# Design review: a nanobody against a bacterial DUF971 protein

The binder covers a patch of strands and neighbouring loops on a bacterial DUF971 domain-containing protein, where leucines and a phenylalanine lie alongside glutamates and small polar side chains. The binder is a 123-residue nanobody. All structures and binding effects here are predictions; none is measured.

Target sequence: MDPKQIDTDDQGRLRISWKDGQTTHYTPRQLRLACPCAQCVEEWTGAKLLDPDTVPENILLLETELVGRYALNFKWSDFHSTGIFSFDMLRRMAGLEP

Starting design: QVQLVETGGGLVQAGGSLRLSCVASGGSVIIKAMGWFRQAPGKERDFVAGIVIRSGSTYYQDSVKGRFTISRDNAKNTVYLQMNSLKPEDTAVYYCKALVRRYGRGDKAYFVWGRGTLVTVSS

The predicted pose of the binder on its target:
Amino acid sequence: MDPKQIDTDDQGRLRISWKDGQTTHYTPRQLRLACPCAQCVEEWTGAKLLDPDTVPENILLLETELVGRYALNFKWSDFHSTGIFSFDMLRRMAGLEP
Amino acid sequence: QVQLVETGGGLVQAGGSLRLSCVASGGSVIIKAMGWFRQAPGKERDFVAGIVIRSGSTYYQDSVKGRFTISRDNAKNTVYLQMNSLKPEDTAVYYCKALVRRYGRGDKAYFVWGRGTLVTVSS
Repeated sequence: MDPKQIDTDDQGRLRISWKDGQTTHYTPRQLRLACPCAQCVEEWTGAKLLDPDTVPENILLLETELVGRYALNFKWSDFHSTGIFSFDMLRRMAGLEP
Repeated sequence: QVQLVETGGGLVQAGGSLRLSCVASGGSVIIKAMGWFRQAPGKERDFVAGIVIRSGSTYYQDSVKGRFTISRDNAKNTVYLQMNSLKPEDTAVYYCKALVRRYGRGDKAYFVWGRGTLVTVSS
């Protein structure tokens, strides 16, 4: 399912309006803790490498960028930027079908 | 092309203070965030402190909280790191890092590193 619009709400959350009419919201901390990159998740086991205690409670989402036509990349205020969040992943995080 | 230049490193006795500066120059850019990392011999670069330019929010590694203060001068595109109560374990090369965006349609934000400044804290 493709997004129709991607923006940030007045609370600093990522907001996605989907073409099926659904709207989802994600806090910066929710996204940061879920980062799927090789620095945050061990590739072979799927074990979390990221220590949640190293992620500030006040973490901010500084930049959102499209990756191809299928995903987003984020830059956070802790200077992390290596995660690729597919739209399928973002829908599953919100309890929606891909 | 944006360049970051660090100054203020040097040798200081334990318990002393130093103030690092990082000046951003070059290019027509918006600076979104600036921060400091450090690399001790044989170690990876570790985050020390950061500041988000628009909001002014500051972030610190736990081991430096209460001792180090990050600040900025908007007019000079400069970020400072005031380091107080220095310890031998603070000895490292300190690097400035910035998240910048060039003016222009479609430009993406990217990171820039400085060349580093050496801080040595003797016992």

Numbering is sequential along each chain and follows no antibody scheme. At the start, binder Ala33, Phe37, Phe47, Lys97 and Phe111 surround target Phe79. CDR2 lies against the target loop from Pro56 to Leu60, while binder Lys32 and Arg101 form salt bridges with target Glu63. Each mutant is built on and compared with the incumbent, the best design so far.

## A33R + Y59I

In comparison to the incumbent, the binder carrying A33R + Y59I shows a predicted loss of affinity. Binder Tyr59 in CDR2 lies against target Pro56, Asn58 and Ser77, hydrogen bonding to Ser77 and the Asn58 backbone. An isoleucine side chain cannot make those bonds, and arginine in CDR1 would bring bulk and charge beside target Phe79. The mutant has no reliable pose, so both explanations are inferences.

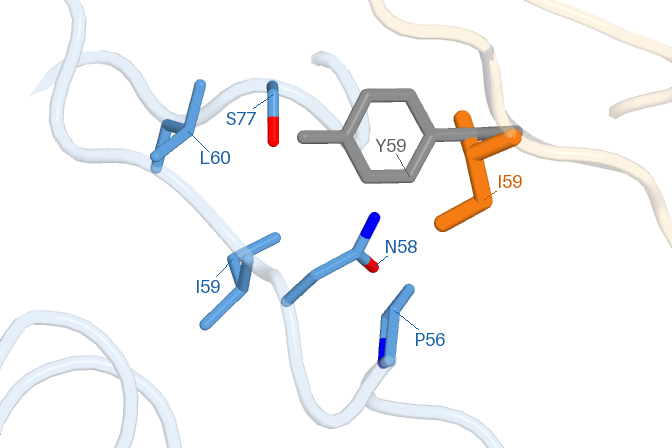
Y59I overlaid on the incumbent's pose near target Pro56, Asn58 and Ser77, with the old side chain gray, the new one orange and target residues blue. The close-ups each come from a single predicted structure, whose polar contacts are dashed; the text goes by what most predictions agree on, which may be fewer bonds.

## L99I + R101Q

On this prediction, L99I + R101Q would make binding weaker. In CDR3, Leu99 rests against target Leu62 and Lys75, and Arg101 pairs with target Glu63. The mutant's placement is uncertain, but glutamine gives up the charge, and isoleucine's branching may fit less well.

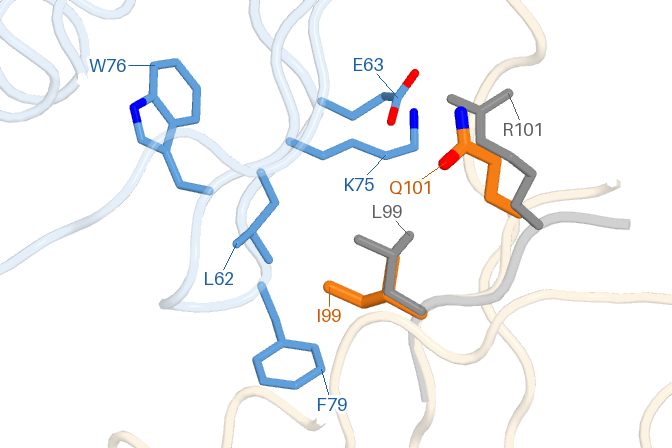
L99I + R101Q overlaid on the incumbent's pose near target Leu62, Glu63 and Lys75.

## G35F + F111G

Predicted consequence of G35F + F111G: weakened binding. Binder Phe111 in CDR3 covers target Phe79 and Ser81, while Gly35 in CDR1 only grazes Phe79. No dependable pose emerges. Losing the ring at 111 may uncover Phe79, and adding one at 35 may crowd it.

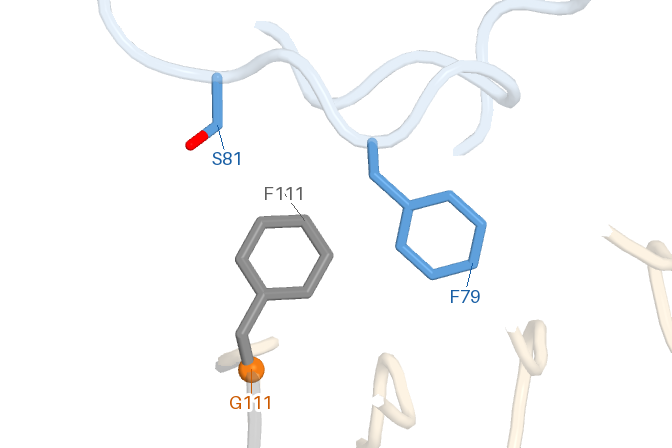
F111G overlaid on the incumbent's pose near target Phe79 and Ser81.

## S57I + R105P

With S57I + R105P in place, predicted binding is much stronger than for the incumbent, and both mutations are carried forward. Neither original residue holds a steady contact. Ile57 in CDR2 now brushes target Asn58 and Leu60, while Pro105 in CDR3 stays out of steady contact. Added nonpolar surface or a stiffer loop could help, but the contacts do not explain so large a gain.

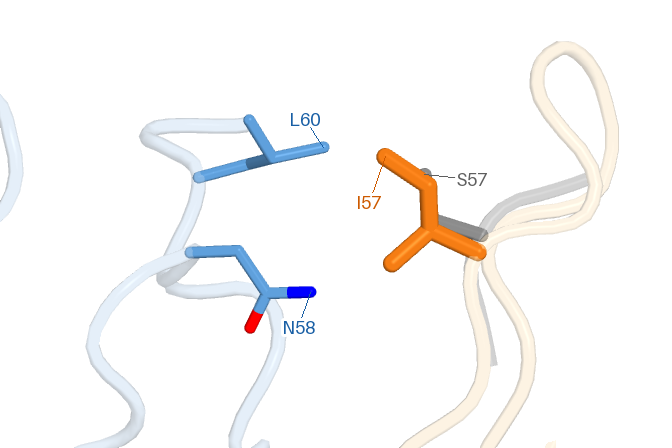
S57I beside target Asn58 and Leu60.

## A33L + K108R + A109G

Compared with the incumbent, the binder carrying A33L + K108R + A109G shows a large loss of predicted affinity. In the incumbent, Ala109 in CDR3 sits against target Glu63 and Lys75, and its backbone hydrogen bonds to target Glu65. Binder Lys108 skims Glu65, and Ala33 meets target Phe79. Glycine may loosen CDR3, but the mutant cannot be placed reliably and no mutation is isolated.

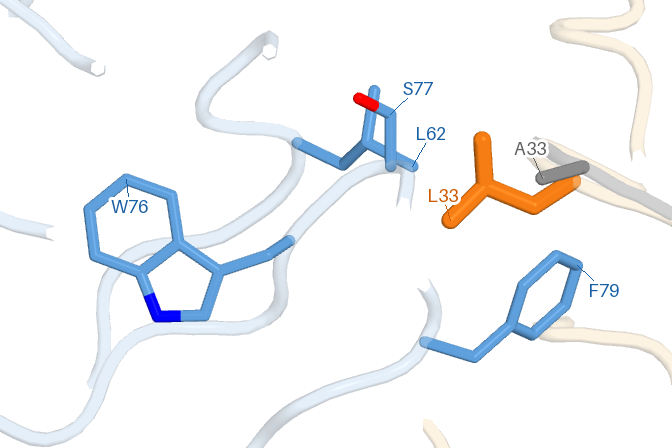
A33L overlaid on the incumbent's pose near target Leu62, Ser77 and Phe79.

## K108P + F111Y

On this prediction, K108P + F111Y would weaken binding. Binder Tyr111 keeps the contacts with target Phe79 and Ser81 and adds a hydrogen bond to the Phe79 backbone. Pro108, like the lysine, hardly reaches target Glu65. These contacts leave the loss unexplained; proline may strain the loop, or the hydroxyl may be costly to bury.

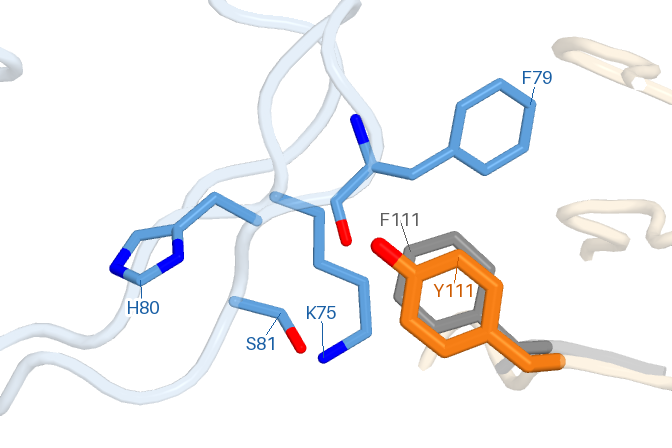
F111Y beside target Lys75, Phe79, His80 and Ser81.

## S28D + A33L

The computed consequence of S28D + A33L is strengthened binding, and this mutant becomes the incumbent. Where Ala33 reaches only target Phe79, Leu33 also meets target Leu62 and Ser77. Next door, binder Lys32 gains a hydrogen bond to the Leu62 backbone and contact with target Glu63, though binder Ala109 loses touch with target Lys75. Position 28 has no steady contact before or after. Leucine filling a nonpolar gap is the likelier cause, but the mutations are not separated.

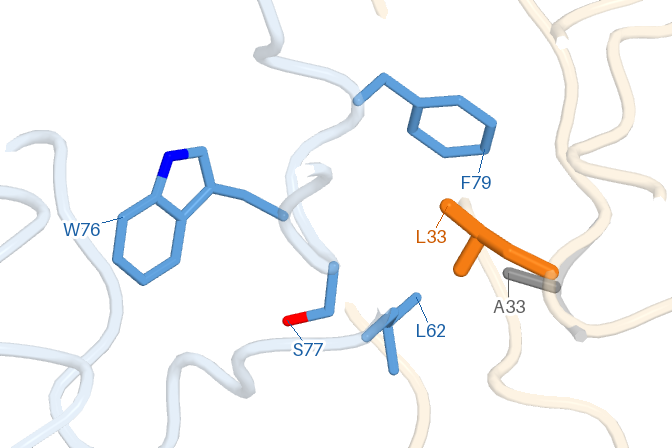
A33L beside target Leu62, Trp76, Ser77 and Phe79.

## L33F + R101K

With L33F + R101K in place, modelled binding is weaker than for the incumbent. Binder Phe33 touches the same residues as leucine, and Lys101 makes a salt bridge with target Glu63, which Arg101 only grazes in this incumbent. However, binder Lys32 loses its bond to the target Leu62 backbone, and binder Val52 leaves target Leu60. The larger ring may push its neighbours off the surface.

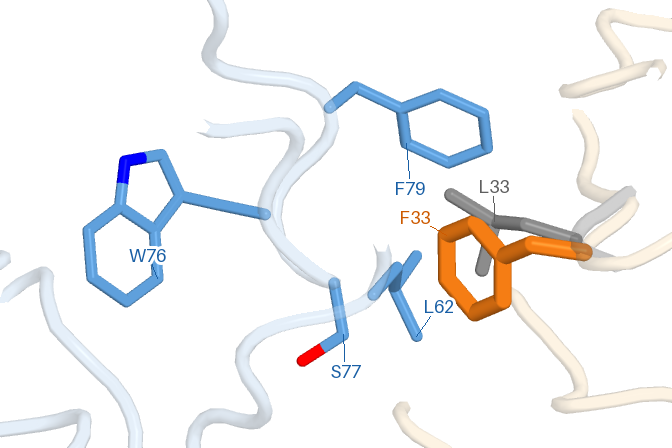
L33F beside target Leu62, Trp76, Ser77 and Phe79.

## V52D + Y59F + K97I

Against the incumbent, the binder carrying V52D + Y59F + K97I shows a steep loss of predicted affinity. Its pose is unresolved. Aspartate would put a charge where binder Val52 meets target Leu60, phenylalanine lacks the hydrogen-bonding hydroxyl of Tyr59, and isoleucine shortens a side chain that lines target Phe79. Any of these could contribute.

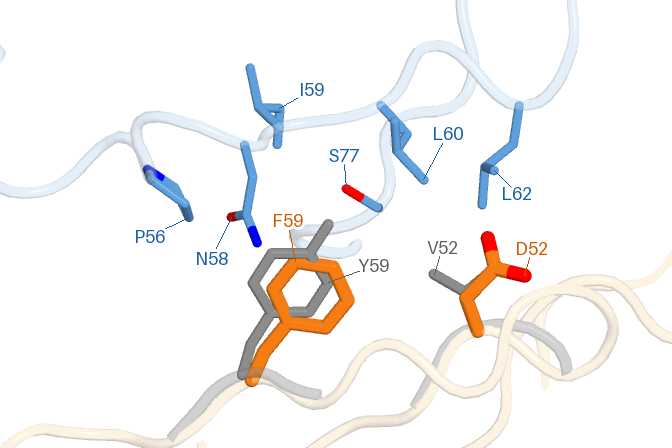
V52D + Y59F overlaid on the incumbent's pose near target Asn58, Leu60 and Ser77.

## Y103R + K108R

On this prediction, Y103R + K108R would make binding much weaker. In CDR3, Tyr103 has no lasting target contact, and Lys108 only brushes target Glu65 and Leu66. The mutant gives no trustworthy pose, and the old contacts do not account for the loss.

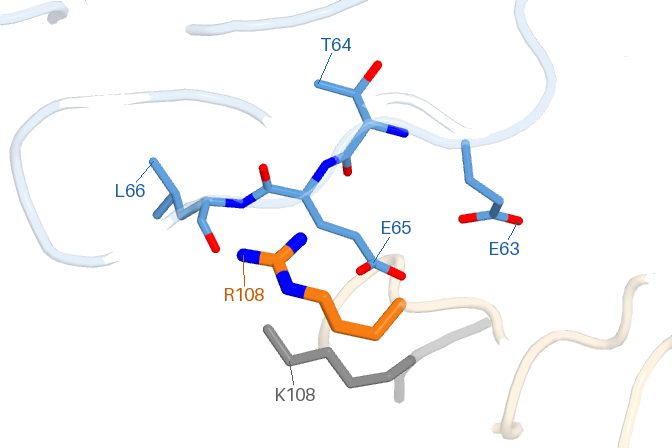
K108R overlaid on the incumbent's pose near target Glu63, Glu65 and Leu66.

## L33A + K108M + A109Y

Expected consequence of L33A + K108M + A109Y: greatly weakened binding. No pose is reliable, but alanine presumably gives up the reach of Leu33 to target Leu62 and Ser77. Methionine removes a positive charge near target Glu65, and tyrosine may be too large where Ala109 meets target Glu63.

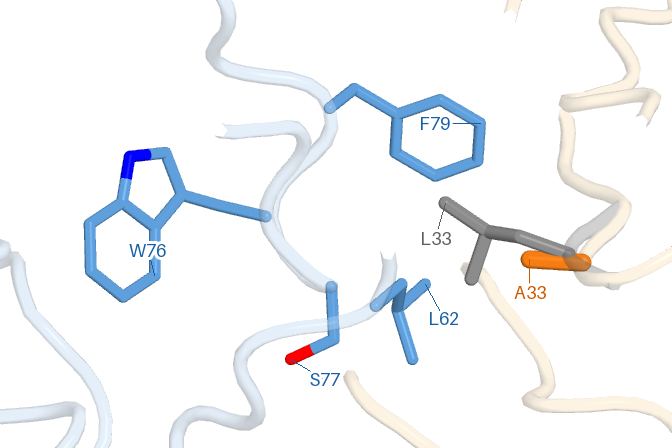
L33A overlaid on the incumbent's pose near target Leu62, Ser77 and Phe79.

## I57N + Y59D + F111L

With I57N + Y59D + F111L in place, predicted binding is far weaker than for the incumbent. CDR2 trades Ile57 and Tyr59, both beside target Asn58, for small polar residues. CDR3 loses the ring that rests on target Lys75 and Phe79 in this incumbent. The new contacts are uncertain, but poorer packing in both places is plausible.

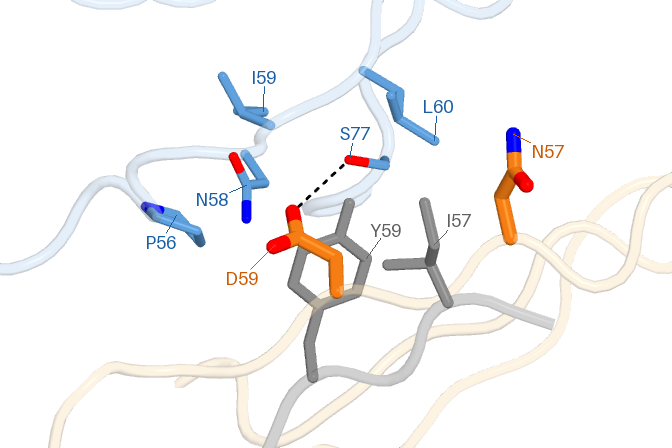
I57N + Y59D with target Pro56, Asn58, Leu60 and Ser77.

## V100M + A109G + Y110F

Relative to the incumbent, the binder carrying V100M + A109G + Y110F shows a large computed loss of affinity. Of these CDR3 residues, only Ala109 steadily engages the target, at Glu63 and Glu65. Glycine removes its methyl group and may unsettle its backbone hydrogen bond. With no firm pose, effects of the other mutations on loop shape remain possible.

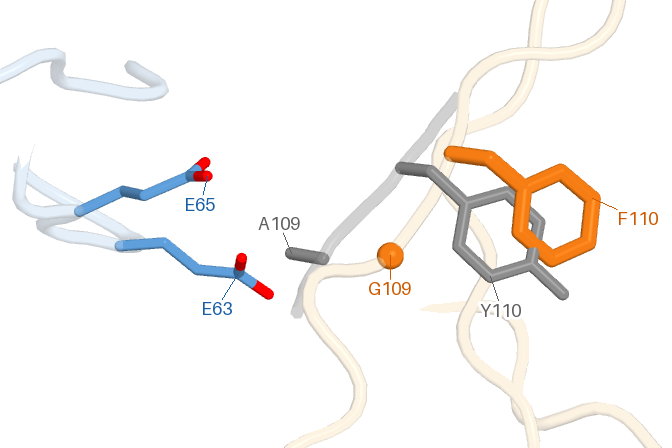
A109G + Y110F with target Glu63 and Glu65.

## A109G + F111Y

On this prediction, A109G + F111Y would weaken binding sharply. The mutations alter the binder's contacts with target Glu63 and Glu65 and its cover over target Lys75 and Phe79, and no convincing pose results. Every mutant containing A109G fares much worse, which suggests that the alanine matters, though it never changes alone.

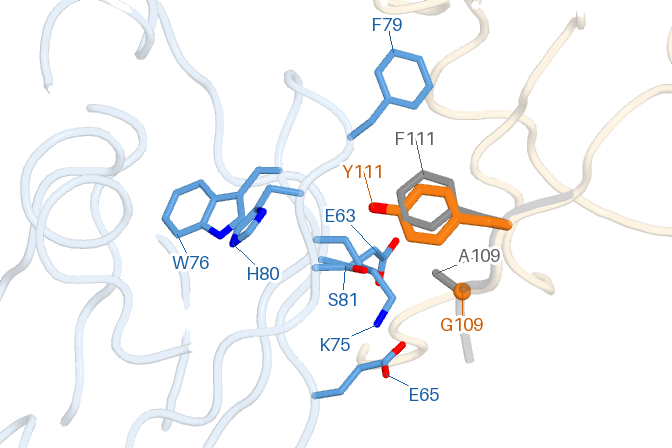
A109G + F111Y overlaid on the incumbent's pose near target Glu63, Glu65, Lys75 and Phe79.

## Y59D + L99Y

The modelled consequence of Y59D + L99Y is much weaker binding. The mutant's placement is unclear. Aspartate is probably too short to span target Pro56, Asn58 and Ser77 as Tyr59 does, and tyrosine may overfill the space Leu99 occupies against target Leu62 and Lys75.

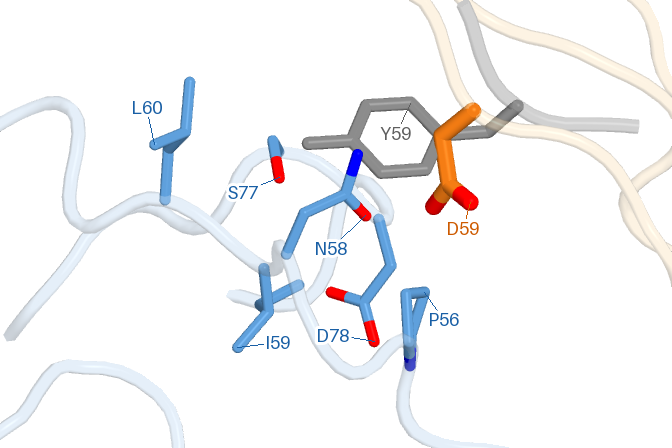
Y59D with target Pro56, Asn58, Ser77 and Asp78.

## L33F + F111Y

With L33F + F111Y in place, binding is expected to be far weaker than for the incumbent. Binder Leu33 and Phe111 both touch target Phe79, and enlarging them together may leave it too little room. There is no dependable pose to confirm this.

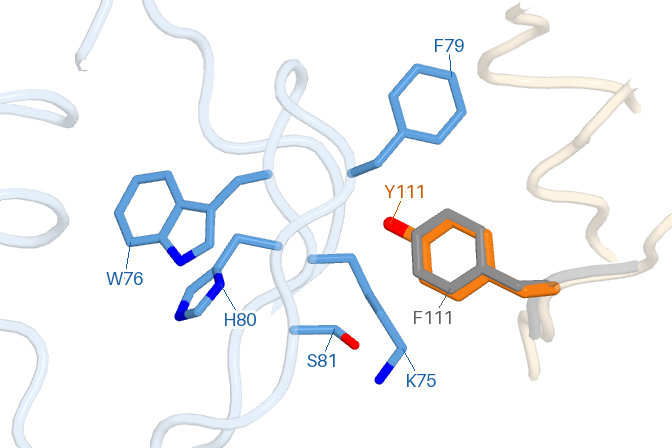
F111Y overlaid on the incumbent's pose near target Lys75, Phe79 and Ser81.

## G104I + D107A + K108R

In comparison to the incumbent, the binder carrying G104I + D107A + K108R shows a predicted gain in affinity, and all three mutations are kept. Where Lys108 only skims the target, Arg108 lies against target Glu65, forms a salt bridge with it and hydrogen bonds to the backbone of target Leu66. Its broad guanidinium group suits that double role. Binder positions 104 and 107 make no steady contact before or after. Because K108R also appears in two mutants that fare much worse, any benefit seems to depend on the accompanying mutations.

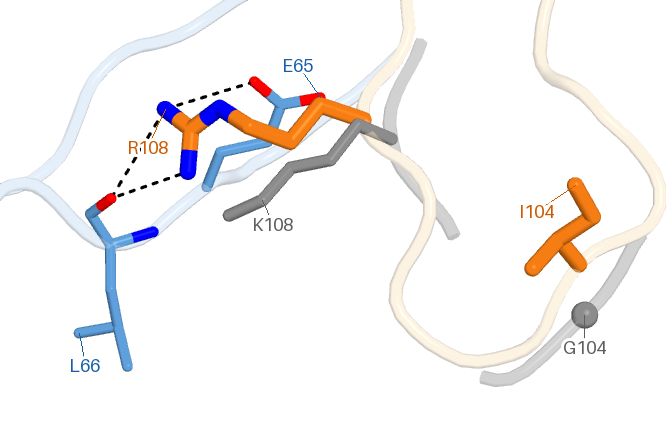
G104I + K108R with target Glu65 and Leu66.

## S28D + A33L + S57I + G104I + R105P + D107A + K108R

The best design overall carries these seven mutations. It is predicted to bind far more strongly than the starting design, and its interface is modelled with confidence.

Final design: QVQLVETGGGLVQAGGSLRLSCVASGGDVIIKLMGWFRQAPGKERDFVAGIVIRSGITYYQDSVKGRFTISRDNAKNTVYLQMNSLKPEDTAVYYCKALVRRYIPGARAYFVWGRGTLVTVSS

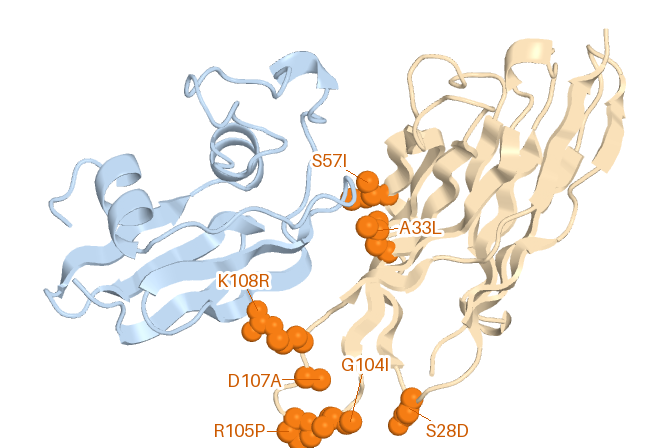
The whole final complex, with the target pale blue, the binder pale orange and side chains that differ from the start as orange spheres.

## What this target wants from a binder

Since mutations always come in groups, preferences at single positions are inferred. The predictions favor a snug, largely nonpolar enclosure for target Phe79, built from binder Leu33, Phe37, Phe47, Lys97 and Phe111, with Leu99 against target Leu62 and Lys75. Leucine appears to suit position 33 better than alanine or phenylalanine.

In CDR2, they favor Tyr59, for both its ring and its hydroxyl, and nonpolar side chains at 52 and 57 facing target Leu60. Along the acidic strand, they favor binder Lys32 and Arg101 opposite target Glu63, Arg108 opposite target Glu65 in the final loop context, and alanine at 109 with its backbone hydrogen bond.

The predictions argue against replacing binder Tyr59 or Phe111, even conservatively, against charge at 33 or 52, and against glycine or a bulky ring at 109. An added hydrogen bond or salt bridge does not guarantee a predicted gain, so the surrounding packing deserves equal attention.